The target is an HTH deoR-type domain-containing protein.

Target sequence: MGVLKIESDSLKHLTSLIEKLVSQKDERRIGRAEFAHLLNIEPETLDRKIRDGLITRPFKDGRKSYWFSSYVQTIVKDTTNSANIATE

Starting nanobody (VHH), numbered sequentially along the chain: QVQLVESGGSLVQPGGSLRLSCAASSRAAAHFTMGWFRQAPGKEREFVAAINGNGDRTNYADSAKGRFTLSRDNTKNTVYLQMNSLKPDDTAVYYCAASAMFRSGWRAETARYWGQGTQVTVSS

Modelled complex:
Amino acid sequence: MGVLKIESDSLKHLTSLIEKLVSQKDERRIGRAEFAHLLNIEPETLDRKIRDGLITRPFKDGRKSYWFSSYVQTIVKDTTNSANIATE
Amino acid sequence: QVQLVESGGSLVQPGGSLRLSCAASSRAAAHFTMGWFRQAPGKEREFVAAINGNGDRTNYADSAKGRFTLSRDNTKNTVYLQMNSLKPDDTAVYYCAASAMFRSGWRAETARYWGQGTQVTVSS
């Protein structure tokens, strides 16, 4: 997946339609270690954020915890936005 | 991507009841804090109610406490706002919103996804 800043013309329309059809089915399960890594925090810090209600509790598959990737991506984006907003 | 679609806005008499629904496009919505803001003409958008992903924590604005009940059904990816004892001051466009985090004092700036809004009018 490269940088696609130059494909803003005719392919943009087709890409948008394909992304809508695929995104409803394209959830990936993200585990605790990977989620913490994406946030650049220790897993224990992630656990605290869950206890504090800042991050939702995961779903379970046996003993493994997971989140759907669209949620994880939203958390990562929100963390980036907070850093960019500065002190509010 | 999470798309949110509100429904249920209507004209009702003072003292009446109304239930708003917000359907989300994805099962991932079960992770998100979801809730409602409202905006009357000429006023700032204000928080009404929020419910966390698992549905076990809710937060209500003072103006909603005791009259409004927020619930969610994650099998339908839908949240519901039951509004009772409606007053003219409740007249507004009600917006469904989703954010990744549940916090006291949910602010509009932290909501990541928004619906288009549904009009509630309380008038005789």
């Amino acid at each position: 997946m490269g940088v696609l800043k130059i494909e803003s013309d005719s392919l943009k329309h087709l890409t948008s339609l394909i992304e809508k059809l695929v995104s409803q089915k394209d959830e990936r399960r993200i585990g605790r270690a990977e989620f913490a890594h994406l946030l650049n925090i220790e897993p224990e810090t992630l656990d605290r954020k869950i206890r504090d209600g800042l991050i939702t509790r995961p779903f379970k598959d046996g003993r493994k915890s997971y989140w759907f990737s669209s949620y994880v991506q939203t958390i990562v984006k929100d963390t980036t936005n907070s850093a960019n907003i500065a002190t509010e | 991507q999470v798309q949110l679609v509100e429904s249920g806005g209507s004209l009702v008499q003072p003292g009446g009841s109304l239930r708003l629904s917000c359907a989300a496009s994805s099962r991932a919505a079960a992770h998100f804090t979801m809730g409602w803001f409202r905006q009357a003409p000429g006023k700032e958008r204000e928080f009404v109610a929020a419910i966390n992903g698992n549905g076990d924590r809710t937060n209500y604005a003072d103006s909603a406490k005791g009259r409004f009940t927020l619930s969610r059904d994650n099998t339908k990816n839908t949240v519901y706002l039951q509004m009772n004892s409606l007053k003219p001051d409740d007249t507004a466009v009600y917006y469904c919103a989703a954010s990744a985090m549940f916090r006291s004092g949910w602010r509009a700036e932290t909501a990541r996804y928004w619906g288009q809004g549904t009009q509630v009018t309380v008038s005789s």

All structures and mutation effects here come from computational prediction rather than measurement.

What is modeled first is F102→Q in CDR3, and it appears to enhance binding. The phenylalanine only grazes the target's G53 and L54. The glutamine rests against target G53 and T56, and the pose shifts so that binder Q102 and R103 both make backbone-to-backbone hydrogen bonds with that glycine. Binder S26 also gains a hydrogen bond to target E27. A slimmer, polar side chain may let the loop settle closer. This mutant becomes the working design.

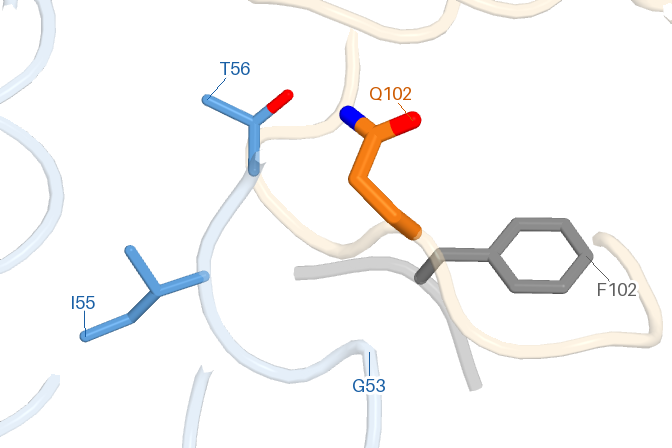
F102→Q beside target G53, I55 and T56, with the old side chain in gray, the new one in orange and target residues in blue. Each close-up shows one of several predicted models, with close polar atoms joined by dashes; the discussion ignores those that don't recur across predictions.

Note on H31→V in CDR1: predicted binding drops sharply. The histidine sits among the target's T56, F59, W67, F68 and Y71 and hydrogen-bonds to the backbone of F68. With valine, the nanobody cannot be placed reliably. A short, branched side chain probably cannot reach across this largely aromatic pocket, and the working design keeps H31.

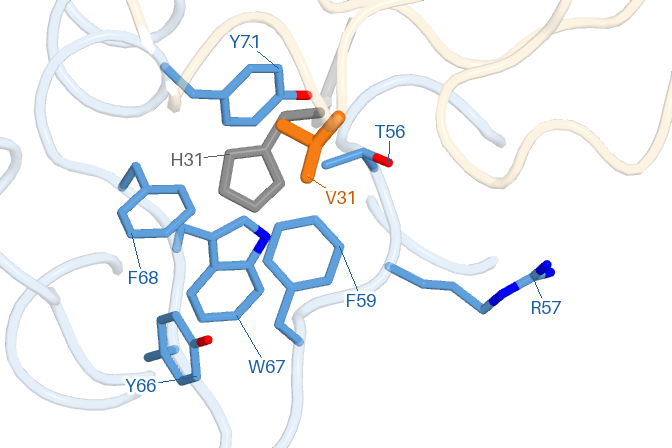
H31→V laid onto the earlier pose, among target T56, F59, W67, F68 and Y71.

One would expect the F32→Y mutant to bind more weakly than the working design. This CDR1 phenylalanine lies against target Y71 and T74. Tyrosine keeps the first contact and turns the second into a hydrogen bond, but binder A100 loses its packing against target Y71 and I75. The extra hydroxyl seems to cost more in fit than it repays, so the mutation is dropped.

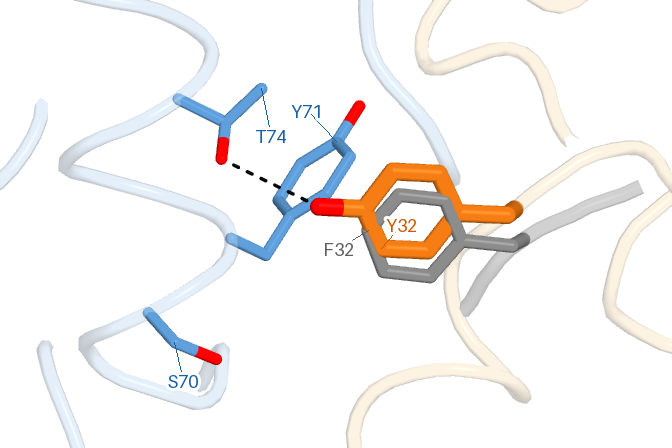
F32→Y next to target S70, Y71 and T74.

Due to A28→T in CDR1, the modeled interaction is badly undermined. The alanine is tucked against target E27 and S70, while the threonine mutant has no dependable pose. The likely reading is that a methyl group fits here and a branched side chain is too bulky. A28 stays.

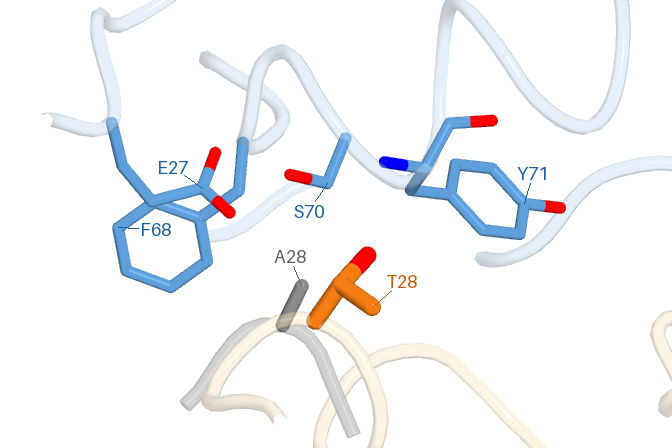
A28→T with target E27, F68, S70 and Y71.

The next mutation modeled is H31→W, and it appears to impair binding severely. The histidine's packing in the target's aromatic pocket gives way to an uncertain placement of the whole nanobody. Aromatic character alone is apparently not enough, and the fused rings of tryptophan may simply be too large. The mutant is set aside.

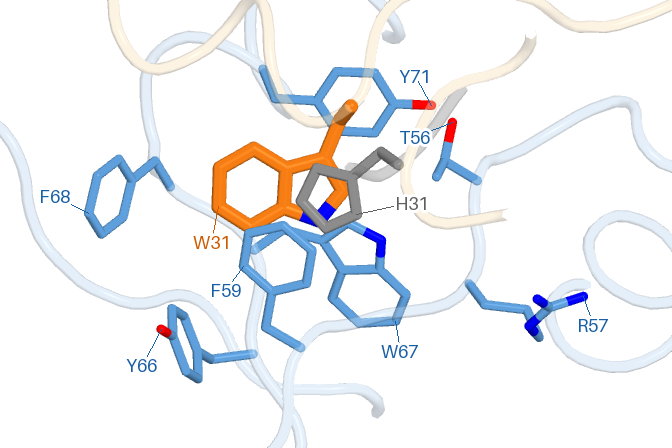
H31→W among target T56, F59, W67, F68 and Y71.

Note on H31→F: predicted binding goes up. Phenylalanine gives up the hydrogen bond to the target's F68 backbone, but keeps the backbone bond to T56 and all the histidine's packing partners, and adds target P58. In CDR2, binder N54 gains contacts with target T56 and R57, although Q102 loses its hold on target G53 and T56. A single nonpolar ring plausibly fills the pocket well. F31 joins Q102 in the working design.

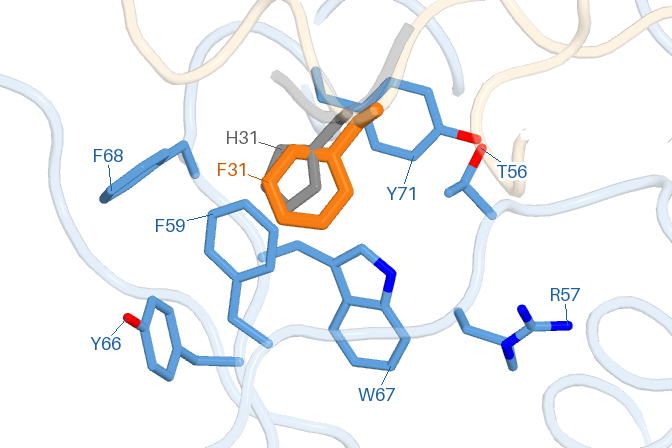
H31→F surrounded by target T56, R57, F59, W67, F68 and Y71.

The A108→V mutant would be expected to bind about as tightly as the working design. Neither side chain at this CDR3 position makes lasting contact with the target, which probably explains the indifference. Binder Q102 regains some packing against target G53 without evident benefit, and the mutation is not kept.

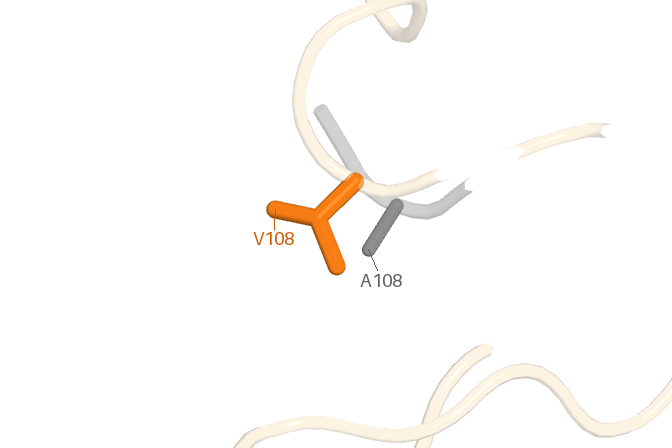
A108→V, with no target residue near enough to be drawn.

With M101→K in CDR3, the predicted interaction is essentially undisturbed. The methionine only brushes target L54, I75 and I85, and the lysine finds no stable partner. There seems to be little to lose here and nothing for a positive charge to gain. M101 remains.

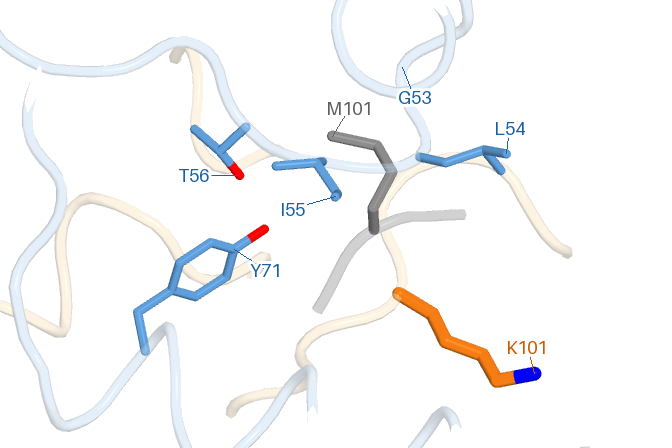
M101→K near target G53, L54, I55, T56 and Y71.

What is modeled in this case is S26→G in CDR1, and it appears to weaken binding greatly. The serine has a light contact with target E27 that glycine lacks. Neighboring binder residues R27 and A28 find new contacts, while F31 loses target P58 and N54 loses target T56. So small a direct contact hardly explains so large an effect, and glycine may be loosening the loop that presents F31. The serine is retained.

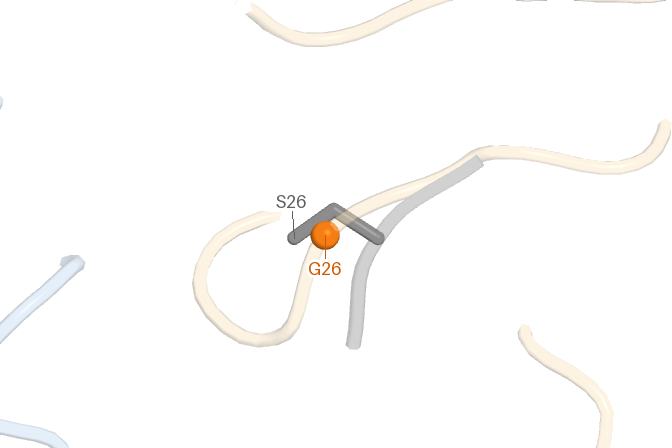
S26→G with the old binder laid onto the new pose and no target residue close enough to draw.

Note on R112→D in CDR3: computed binding improves. Both residues lie against target T74, but arginine forms a salt bridge with target D78, whereas aspartate puts a like charge beside it. That local chemistry does not explain the gain. Elsewhere, binder A28, M101 and Y113 gain packing against target S70, D78 and T74 respectively, while a few other CDR1 and CDR2 contacts go. Removing the long arginine may let the surfaces seat better. D112 is carried forward.

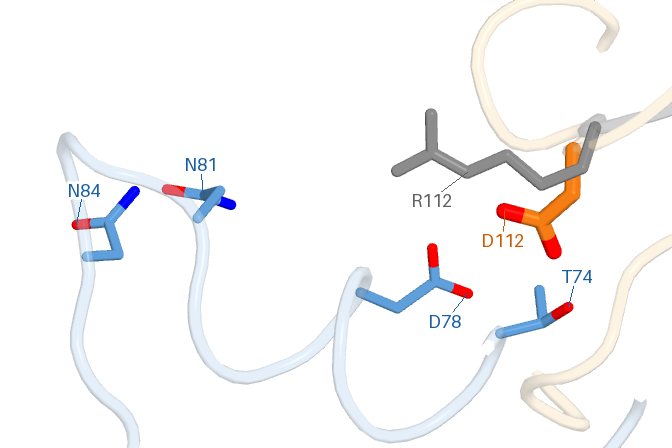
R112→D alongside target T74, D78, N81 and N84.

One would expect A28→L to make binding far weaker. The alanine sits against target S70, and leucine leaves no trustworthy pose to inspect. Since polar threonine and nonpolar leucine fare alike, size looks like the problem. The working design is unchanged.

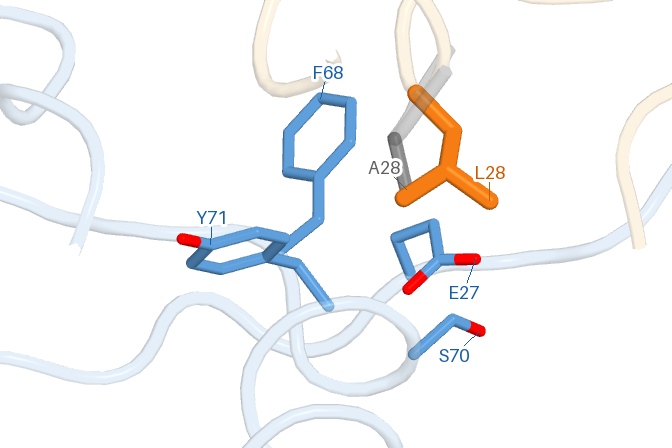
A28→L with target E27, F68, S70 and Y71.

Due to F31→T, the predicted interaction is greatly weakened. Threonine still touches target T56, F59 and Y71, but loses P58, W67 and F68 along with the backbone hydrogen bond to T56. Binder N54 also lets go of target T56 and R57. This looks like a partly filled pocket, so F31 stays.

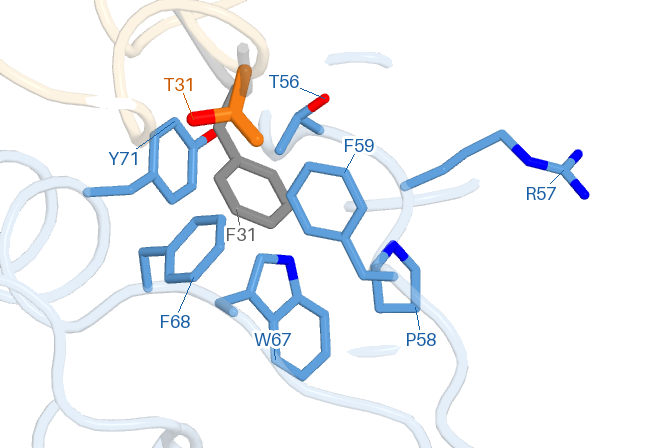
F31→T among target T56, P58, F59, W67, F68 and Y71.

F32→Y is modeled again, now alongside F31 and D112, and it appears to impair binding severely. Tyrosine once more swaps packing against target T74 for a hydrogen bond. This time binder Y113 loses its own hydrogen bond to T74, and S26 loses its bond to target E27. In both backgrounds the hydroxyl seems to disturb the surrounding contacts, and F32 is kept.

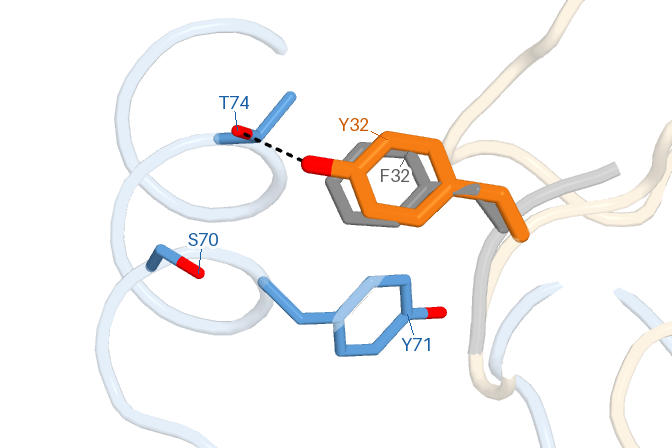
F32→Y beside target S70, Y71 and T74.

Note on F31→V: predicted binding falls steeply. Phenylalanine spans the pocket formed by target T56, P58, F59, W67, F68 and Y71, whereas the valine mutant cannot be positioned with any certainty. As with threonine and the earlier valine, the side chain is probably too short. The working design keeps F31.

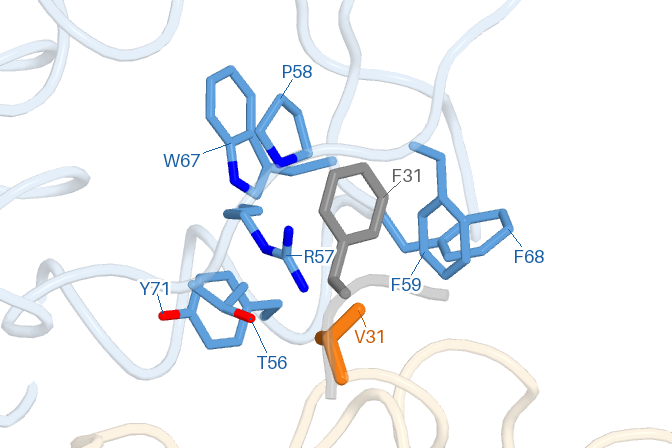
F31→V among target T56, P58, F59, W67, F68 and Y71.

One would expect the A28→G mutant to bind more weakly, though the loss is smaller than with threonine or leucine. Glycine makes a backbone hydrogen bond to target S70 in place of the alanine's packing, and binder N54 loses contact with target T56. The methyl group probably fills a small space and steadies the loop, so alanine remains.

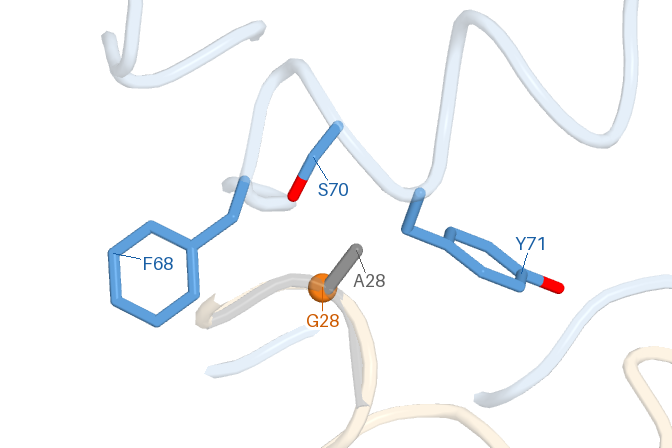
A28→G near target F68, S70 and Y71, with the old binder laid onto the new pose.

With F31→Q, the modeled interaction is largely undisturbed. Glutamine gives up packing against target P58 and F68, but still lies against T56, F59, W67 and Y71 and adds hydrogen bonds to the target backbone at Y66 and F68. It seems to have the reach that valine and threonine lack, and its polar contacts may offset the missing ring. With no clear gain, the working design keeps phenylalanine.

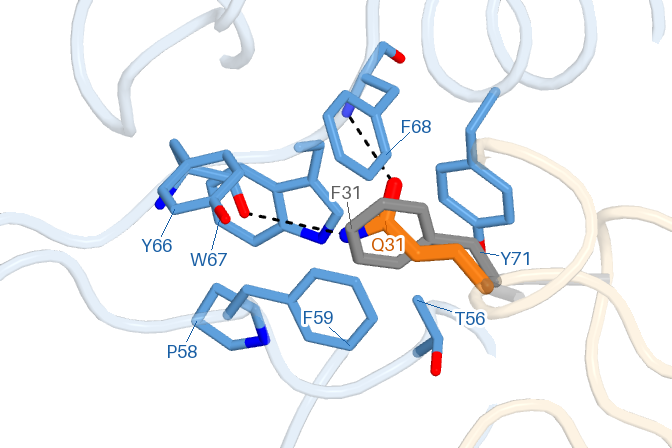
F31→Q among target T56, F59, Y66, W67, F68 and Y71.

What is modeled here is A100→Y in CDR3, and it appears to impair binding badly. The alanine nestles against target Y71, T74 and I75, and its backbone hydrogen-bonds to Y71. Tyrosine keeps only the contact with T74. The pose shifts, and binder S26, F31 and N54 each lose a contact. The large ring probably wedges the surfaces out of alignment, so A100 stays.

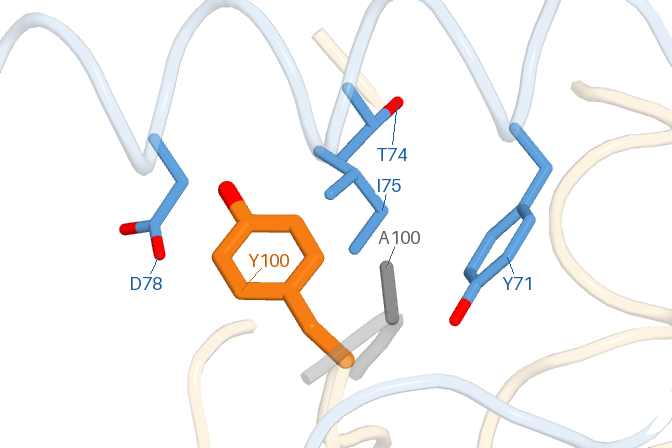
A100→Y beside target Y71, T74, I75 and D78.

Note on G53→S in the binder's CDR2: predicted binding stays about the same. Glycine and serine both merely skim target T56. Binder N54 loses its contacts with target T56 and R57, and A28 loses target S70, which suggests that these particular contacts can be spared. The mutation is not adopted.

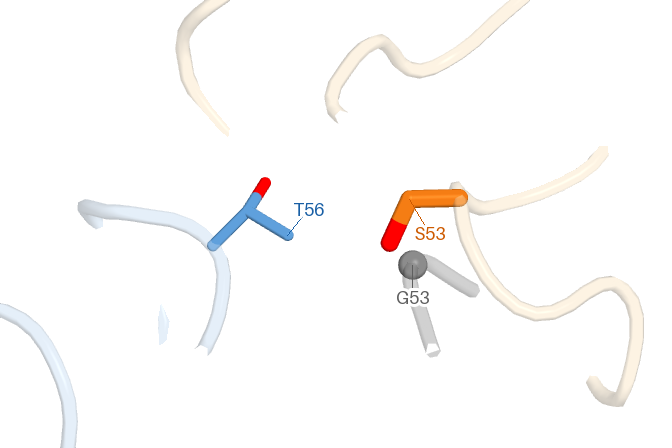
Binder G53→S next to target T56.

The best design overall carries H31→F + F102→Q + R112→D and is predicted to bind far better than the starting nanobody.

Final sequence: QVQLVESGGSLVQPGGSLRLSCAASSRAAAFFTMGWFRQAPGKEREFVAAINGNGDRTNYADSAKGRFTLSRDNTKNTVYLQMNSLKPDDTAVYYCAASAMQRSGWRAETADYWGQGTQVTVSS

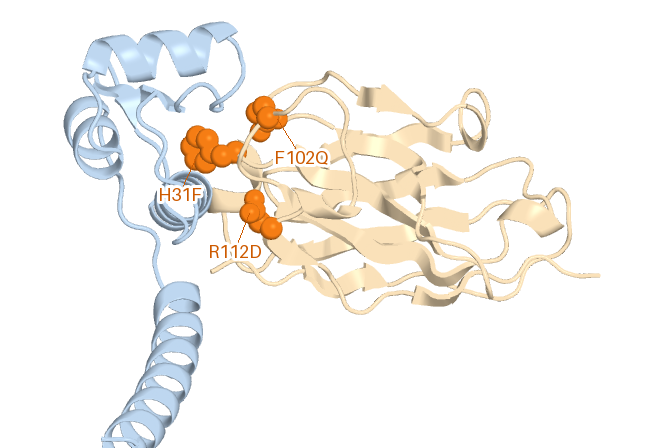
The whole final complex, with the target in pale blue, the binder in pale orange and the side chains of F31, Q102 and D112 as orange spheres.

The predictions favor a binder that fills the target's pocket of T56, P58, F59, W67, F68 and Y71 from position 31. That takes a medium-sized side chain with enough reach. Phenylalanine improves on histidine and glutamine does about as well as phenylalanine, while valine and threonine seem too short and tryptophan too large. Next door, binder position 32 does better with phenylalanine than tyrosine against target Y71 and T74.

Around this center, the models favor small residues where the binder meets the target's helix. Alanine suits position 28, where added bulk is very costly and glycine also loses ground, and it is far preferable to tyrosine at position 100. Glycine is also best avoided in place of binder S26.

In CDR3, the predictions prefer glutamine to phenylalanine at 102, beside the target's G53 to T56 loop, and aspartate to arginine at 112, despite the nearby target D78. Binder positions 53, 101 and 108 each tolerate the one substitution tried. Overall, the models seem to reward a snug fit more than any single hydrogen bond or salt bridge.